# Binding the helices of Damage-inducible protein J

An exposed helical surface poses a chemical problem: a binder must cover its oily side chains while leaving the polar groups among them with water or a hydrogen-bonding partner. Here that surface belongs to Damage-inducible protein J from Gammaproteobacteria, and the binder is a 72-residue miniprotein with four strands and a helix. All structures and binding effects come from computation, not experiment.

Target sequence: METIHFRIDAQTKQLAMQAAKRQQTDLTKLMRERAEQLAAEELEYQSNTHAYWLETQINEAIQRYESQQTHLFDADQSQQKMQQLRRQLTEK

Starting binder: MRTREVRFRVRRPGGREFDVRLTLIQTEDHAQVHIEIRPSGSDGPPPVLARELPAEAAEALAEAMEALAARH

The predicted pose of the binder on its target:
Amino acid sequence: METIHFRIDAQTKQLAMQAAKRQQTDLTKLMRERAEQLAAEELEYQSNTHAYWLETQINEAIQRYESQQTHLFDADQSQQKMQQLRRQLTEK
Amino acid sequence: MRTREVRFRVRRPGGREFDVRLTLIQTEDHAQVHIEIRPSGSDGPPPVLARELPAEAAEALAEAMEALAARH
């Protein structure tokens, strides 16, 4: 259990206490609920950021598998180049 | 040490499927995410992509993993 300390002017405190009383609670409980809501909002923001990053990594990894098929095609192209060089040498 | 895992499939155009395994490993000092991706039905060991994160990121990362699994 952690505590938070902050200072506010007297009129702000008085109005906040009146609002808490109207809501059938106390100021400490109301402020705790507000802090918990702020934490939940930040968690959702961070989660969305992580989800985007994870999806990007997954897509990039899949593209690497697809590029491995491209590398096999490049090996065939290299063999074709060697064959072309052999023809050039024999034609003089 | 705490470990959380999700698994799902990604289907590509042309019907090719990839199996995805996301693993979150959390200690008191840090969190680590492992990403394992392989074509469905393959037997070879998948490449593992890993990232180190502060321990404080563990809950947001766990929610992100669950959200990704639900979308697939």
């Amino acid at each position: 259990m952690e505590t938070i300390h902050f200072r506010i002017d007297a009129q702000t405190k008085q109005l906040a206490m009146q609002a808490a009383k109207r809501q059938q609670t106390d100021l400490t409980k109301l402020m705790r609920e507000r802090a918990e809501q702020l934490a939940a909002e930040e968690l959702e923001y961070q989660s969305n950021t992580h989800a985007y990053w994870l999806e990007t990594q997954i897509n990039e990894a899949i593209q690497r598998y697809e590029s491995q098929q491209t590398h096999l095609f490049d090996a065939d192209q290299s063999q074709q180049k060697m064959q072309q060089l052999r023809r050039q040498l024999t034609e003089k | 040490m705490r470990t959380r895992e999700v698994r799902f499939r990604v289907r590509r155009p042309g019907g090719r499927e990839f199996d995805v395994r996301l693993t979150l490993i959390q200690t008191e000092d840090h969190a680590q995410v492992h990403i394992e991706i392989r074509p469905s039905g393959s037997d070879g060991p998948p490449p593992v992509l890993a990232r180190e994160l502060p321990a404080e990121a563990a809950e947001a990362l766990a929610e992100a993993m669950e959200a990704l699994a639900a979308r697939h």

Each round makes changes to the reference, the best design so far. Target residues are always identified as such, and all others belong to the binder.

## The long loop and its neighbours

Problem: Round 1 makes R51K/A57L. R51 rests on target W53, and A57 grazes target H50. Is my colleague right to expect poorer binding than the starting reference?

Solution: Yes, it is predicted to be poorer, and the reference stays. No reliable bound arrangement emerges, so contacts cannot explain the loss.

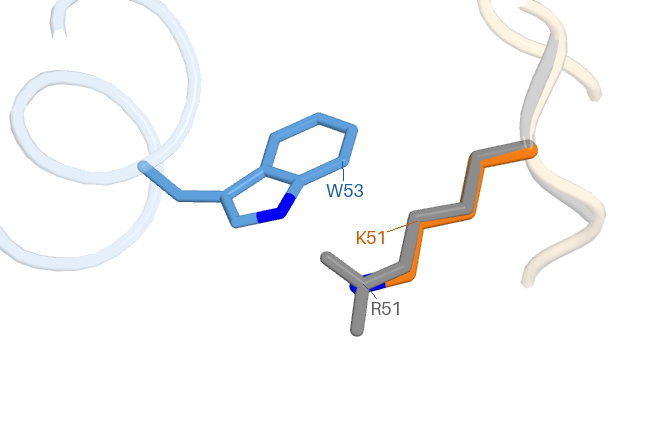
R51K beside target W53, with the old side chain gray, the new one orange and the target blue. Only one of the repeated predictions is pictured each time, with dashes for its possible hydrogen bonds; the text counts only contacts that most of the models share.

Problem: Round 2 makes P45I/A60S. P45 has no lasting contact, and A60 touches target Q46. Would you say this improves on the reference?

Solution: Yes, it is a predicted improvement and becomes the reference. I45 forms a backbone-to-backbone hydrogen bond with target F73, while the S60 hydroxyl bonds to target Q46 and H50. Either set of bonds could account for the gain.

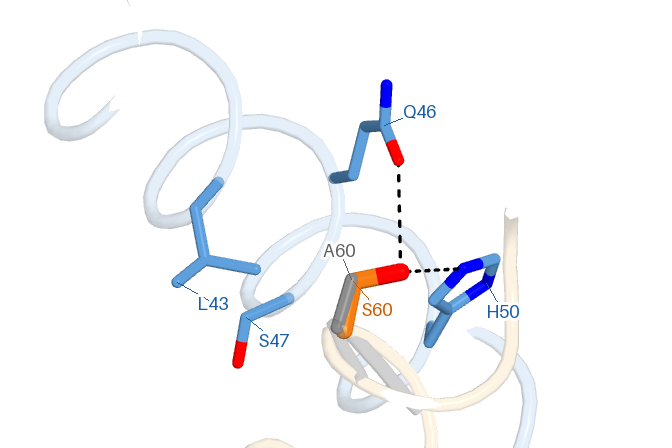
A60S among target L43, Q46, S47 and H50.

Problem: Round 3 makes R38W/G44D. R38 skims target Y65 and L72, and G44 skims target L72 and F73. Do we lose affinity?

Solution: Yes, predicted affinity falls, and the reference stays. W38 finds little to touch, and D44 meets target L72 as P46 loses it. An acid may be a poor cover for leucine.

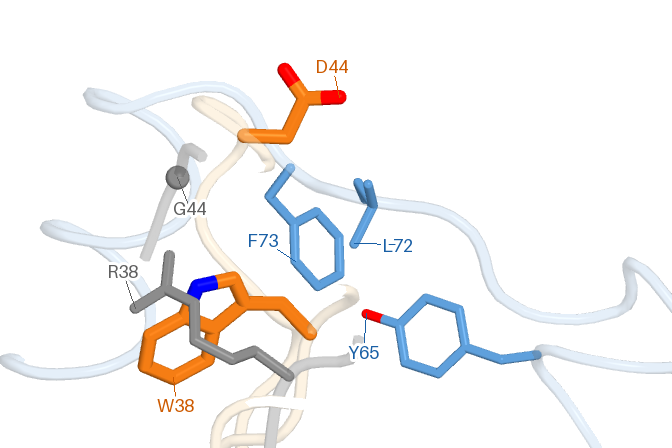
R38W/G44D near target Y65, L72 and F73.

Problem: Round 4 makes I45G/L49K. I45 bonds to target F73 and touches target A75, while L49 brushes target Q57, A61 and R64. Is binding poorer, as my colleague thinks?

Solution: No, modelled binding is comparable, and the reference stays. G45 keeps the backbone bond, which needs no side chain, and K49 hydrogen-bonds to target Q57.

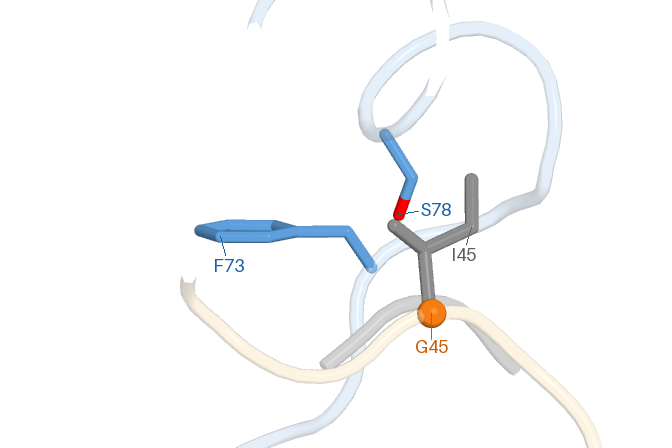
I45G beside target F73 and S78.

## Where sheet and helix face the target

Problem: Round 5 makes R12P/A64S. R12 touches target I62 and forms a salt bridge with target E66. A64 nestles against target S47, H50 and A51. Is this an improvement?

Solution: No, it is a predicted step backward and is dropped. S64 hydrogen-bonds to target S47 and A51, but proline loses the salt bridge and may disturb its strand.

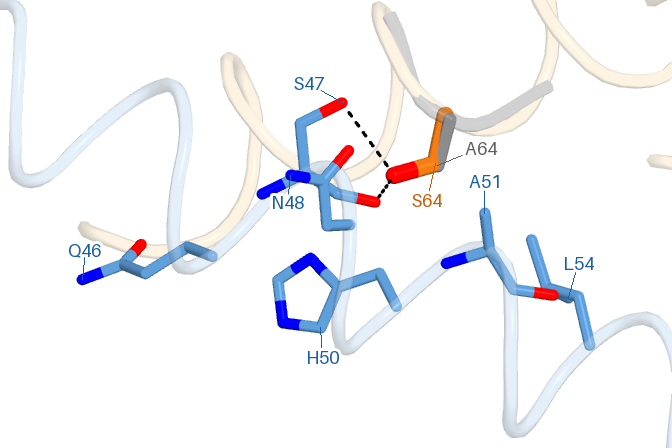
A64S among target S47, H50, A51 and their neighbours.

Problem: Round 6 makes F18L/L68G. F18 covers target I62 and Y65, and L68 covers target A51, L54 and E55. Does this cost affinity?

Solution: Yes, computed affinity falls, and the reference stays. L18 retains only target Y65, and G68 holds nothing steadily. Lost nonpolar contact is a likely cause, and glycine may also loosen the helix.

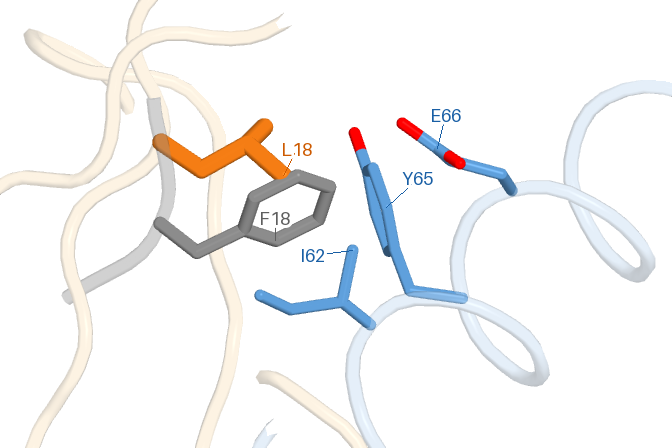
F18L beside target I62, Y65 and E66.

## The strands and their connecting loops

Problem: Round 7 makes H30R/P46I. H30 has no regular partner, and P46 lies against target L72. My colleague expects poorer binding; do you agree?

Solution: No, it is predicted to bind more strongly and becomes the reference. R30 lies against target L89, and I46 against target Y65. I25 and Q32 also engage the target's last helix, so a broader interface may explain the gain.

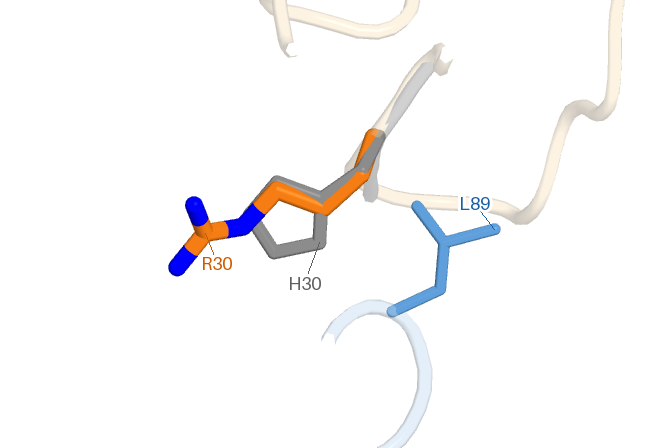
H30R beside target L89.

Problem: Round 8 makes F18A/L22E. F18 covers target I62 and Y65, while L22 grazes target L54 and I58. Does this improve on the reference?

Solution: No, it is a modelled step backward and is dropped. A18 loses target Y65, and E22 puts a charge near target L54. Both plausibly suit this oily stretch poorly.

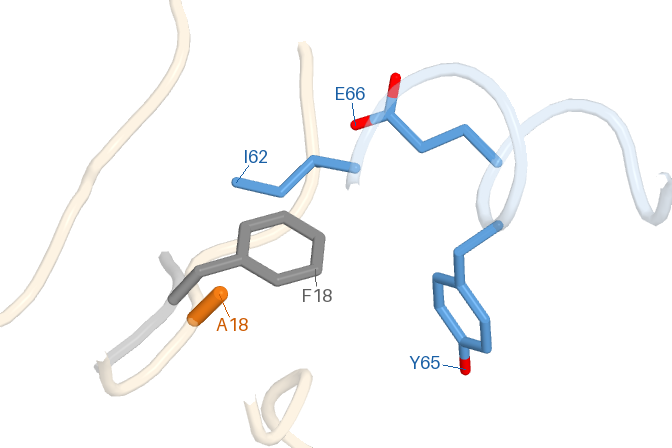
F18A beside target I62, Y65 and E66.

Problem: Round 9 makes E28P/Q32A. E28 has no steady partner. Q32 touches target L85 and L89, hydrogen-bonding to the former's backbone. Do we lose affinity?

Solution: No, predicted affinity is kept, and the reference stays. A32 still touches both leucines, which suggests that the hydrogen bond is dispensable.

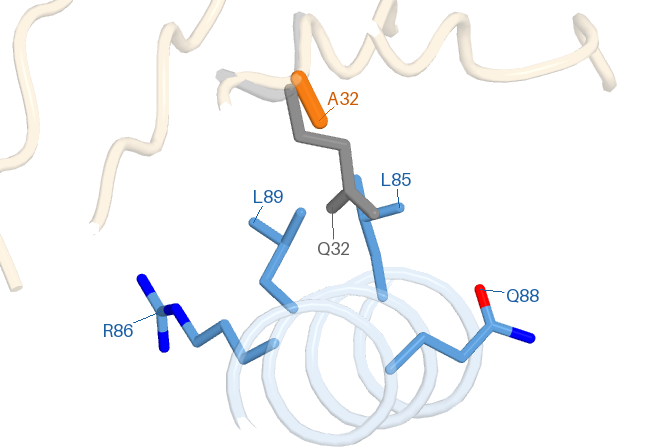
Q32A among target L85, R86, Q88 and L89.

Problem: Round 10 makes A31L/I45M/L53P/E59S. I45 bonds to target F73 and touches target S78. A31, L53 and E59 merely brush target L89, H50 and L43, respectively. Is my colleague right that binding weakens?

Solution: No, computed binding is comparable, and the reference stays. M45 preserves the backbone bond, as glycine does, and the other positions have little contact to lose.

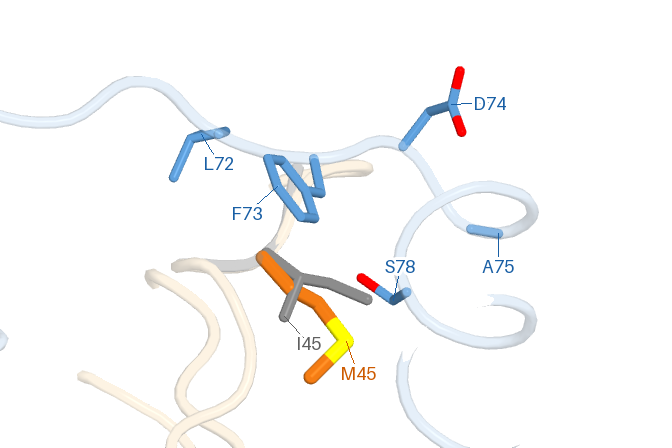
I45M near target L72, F73, A75 and S78.

Problem: Round 11 makes D43E/P47M/R51M/E52Y. D43 grazes target F73 and P47 rests on it, while R51 meets target W53 and E52 skims target L89. Would you call this an improvement?

Solution: No, the prediction is roughly equal, and the reference stays. M47 adds target S78, K81 and M82, Y52 meets target L89, and M51 keeps target W53. Contacts lost at R12 and Q32 may offset these gains.

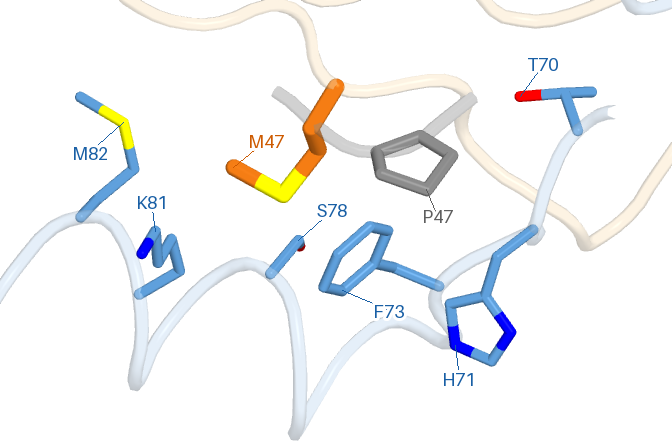
P47M among target F73, S78, K81 and M82.

## The helix face and the central strands

Problem: Round 12 makes R12T/L53Y/S60F/L61K. R12 engages target I62 and E66, and S60 bonds to target Q46 and H50. L61 touches that histidine, and L53 grazes it. Do we give up affinity?

Solution: Yes, predicted affinity falls, and the reference stays. K61 hydrogen-bonds to target H50 and Y53 brushes target W53, but the R12 salt bridge and the S60 bonds vanish, probably a poor trade.

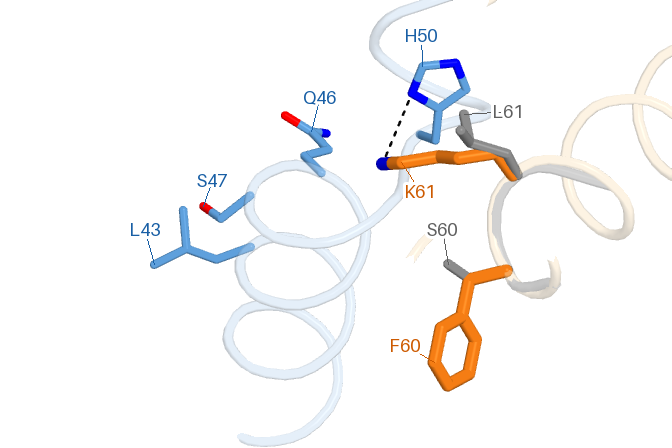
S60F/L61K near target L43, Q46, S47 and H50.

Problem: Round 13 makes E36K/L61K. E36 touches target M82, and L61 touches target H50. Is binding poorer, as my colleague suspects?

Solution: Yes, the prediction agrees, and the reference stays. Both contacts persist and K61 again bonds to the histidine, but V33 loses target L54 and I35 loses target W53. The same losses accompany L61K in round 12, suggesting that lysine unsettles this nonpolar patch.

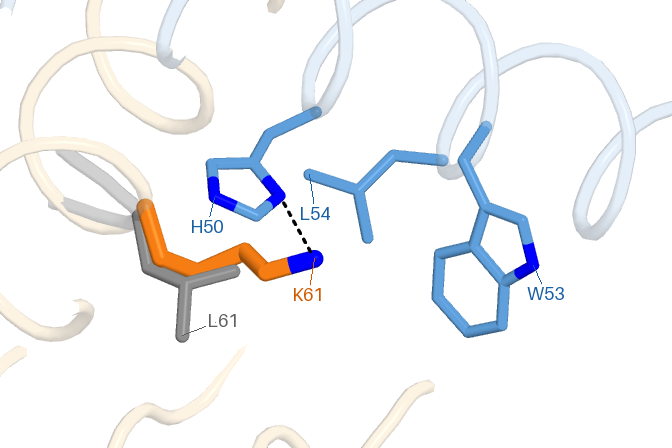
L61K beside target H50, W53 and L54.

Problem: Round 14 makes I25L/L61M. I25 lies against target R86 and L89, and L61 against target H50. Is this an advance on the reference?

Solution: Yes, it is a predicted improvement and becomes the reference. L25 keeps target L89, while M61 and L22 both reach target L54. Flexible, uncharged methionine may fit this patch well, though neither change is tested alone.

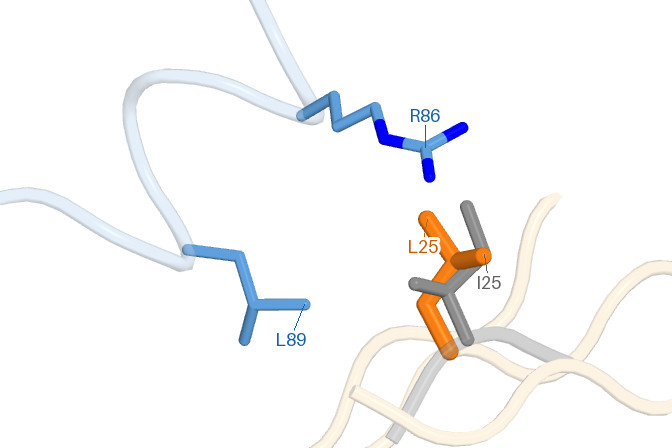
I25L beside target R86 and L89.

Problem: Round 15 makes L22I/Q32I/H34N/E52P. L22 touches target L54, Q32 engages target L85 and L89, H34 meets target M82 and L85, and E52 skims target L89. Do we lose affinity?

Solution: No, we gain predicted affinity, and this becomes the reference. I32 covers target L85 and L89, and N34 adds a hydrogen bond to target K81. I22 keeps its partner, while P52 has none. Oily contact beside a new polar bond may explain the shared gain.

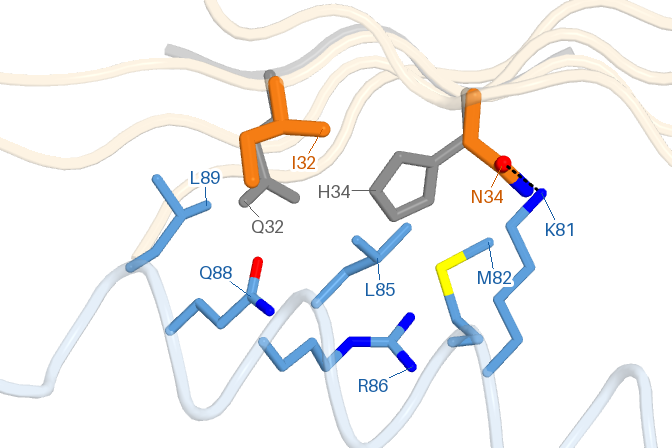
Q32I/H34N near target K81, M82, L85 and L89.

## The rim of the interface

Problem: Round 16 makes R16S/E63T. R16 has no lasting contact, and E63 touches target L43 and S47. My colleague expects weaker binding; what is your opinion?

Solution: Modelled binding is comparable, and the reference stays. S16 remains unengaged and T63 keeps only target S47, so the contact with target L43 seems to matter little.

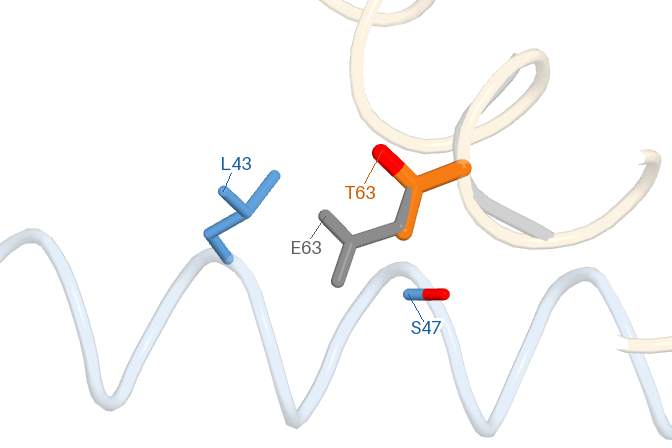
E63T beside target L43 and S47.

Problem: Round 17 makes M1W/R16K/E36L/L68N. M1 touches target R86 and L89, R16 has no steady partner, E36 hydrogen-bonds to target S78, and L68 covers target L54 and E55. Is this an improvement?

Solution: No, it is a predicted step backward and is dropped. W1 adds target T90 and N68 bonds to the backbone of target A51, but L36 cannot keep the serine bond and L25 loses target R86 and L89. These losses, or a less oily position 68, may be responsible.

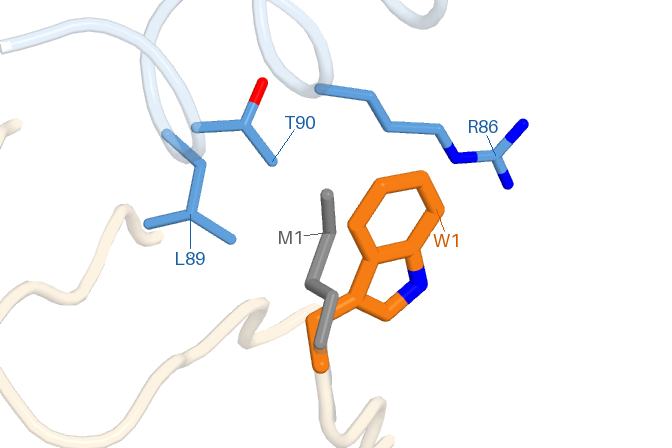
M1W near target R86, L89 and T90.

Problem: Round 18 makes M1D/I32M. M1 rests on target R86 and L89, and I32 on target L85 and L89. Does affinity drop?

Solution: No, computed affinity holds, and the reference stays. M32 covers the same leucines while D1 only grazes target T90, suggesting that position 1 contributes little.

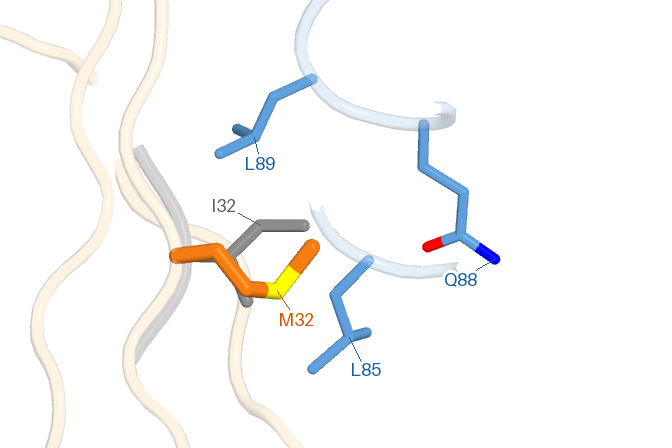
I32M beside target L85, Q88 and L89.

Problem: Round 19 makes L25R/R51D. L25 covers target L85, R86 and L89, and R51 rests on target W53. Is my colleague right to expect poorer binding?

Solution: Yes, predicted binding is far poorer, and the reference stays. R25 retains only target L89, and M1, T23 and T27 lose contacts along that helix. Arginine may be repelled by target R86. D51 still touches target W53, but a carboxylate probably suits the ring less well than arginine or methionine does.

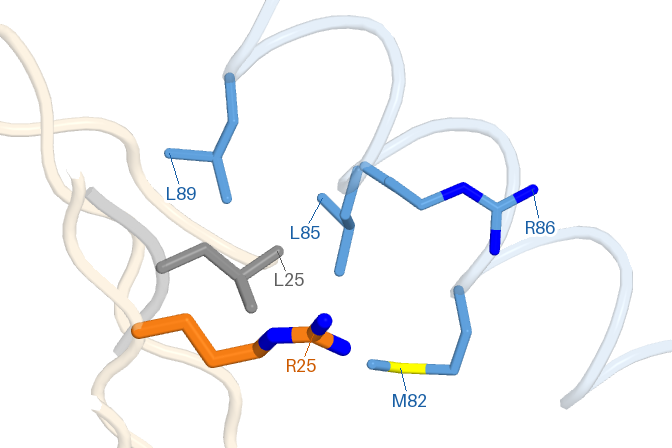
L25R among target M82, L85, R86 and L89.

## The whole interface

The best design comes from round 15 and carries L22I/I25L/H30R/Q32I/H34N/P45I/P46I/E52P/A60S/L61M. It is predicted to bind far better than the start, with a confidently modelled interface.

Final binder: MRTREVRFRVRRPGGREFDVRITLLQTEDRAIVNIEIRPSGSDGIIPVLARPLPAEAAESMAEAMEALAARH

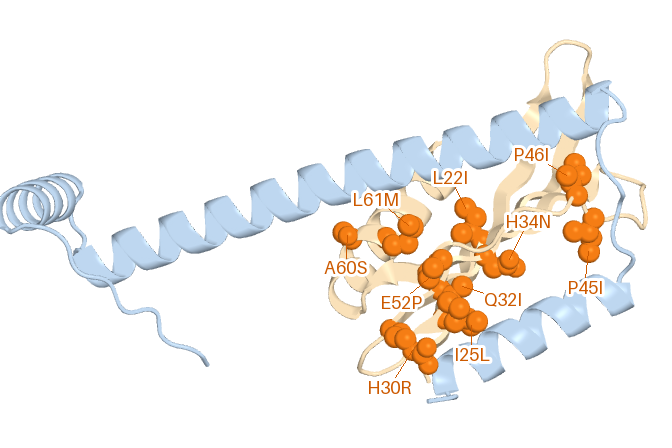
The final complex, with the target pale blue, the binder pale orange and the changed side chains as orange spheres.

What does this target want? Every round combines changes, so preferences at single positions remain inferences. The predictions favor nonpolar cover on two surfaces. F8, F18, V20, I22, I35, I37, M61 and L68 line the stretch from target L54 to Y65. On the target's last helix, L25 and an uncharged residue at 32 cover target L85 and L89.

Around these patches, the predictions favor well-placed polar groups: R12 and R71 opposite target E66 and E55, a small hydroxyl at 60 for target Q46 and H50, N34 and E36 for target K81 and S78, and R30 bonding to the backbone at the target's tail. Position 45 pairs with target F73 through its backbone and accepts varied side chains.

The predictions disfavor variants that shrink F18, put glycine or asparagine at 68, break the R12 salt bridge, or bring charge to positions 22, 25 and 61. An acid beside target W53 is also suspect, and an added hydrogen bond or bulky ring often fails to repay the contacts lost along with it.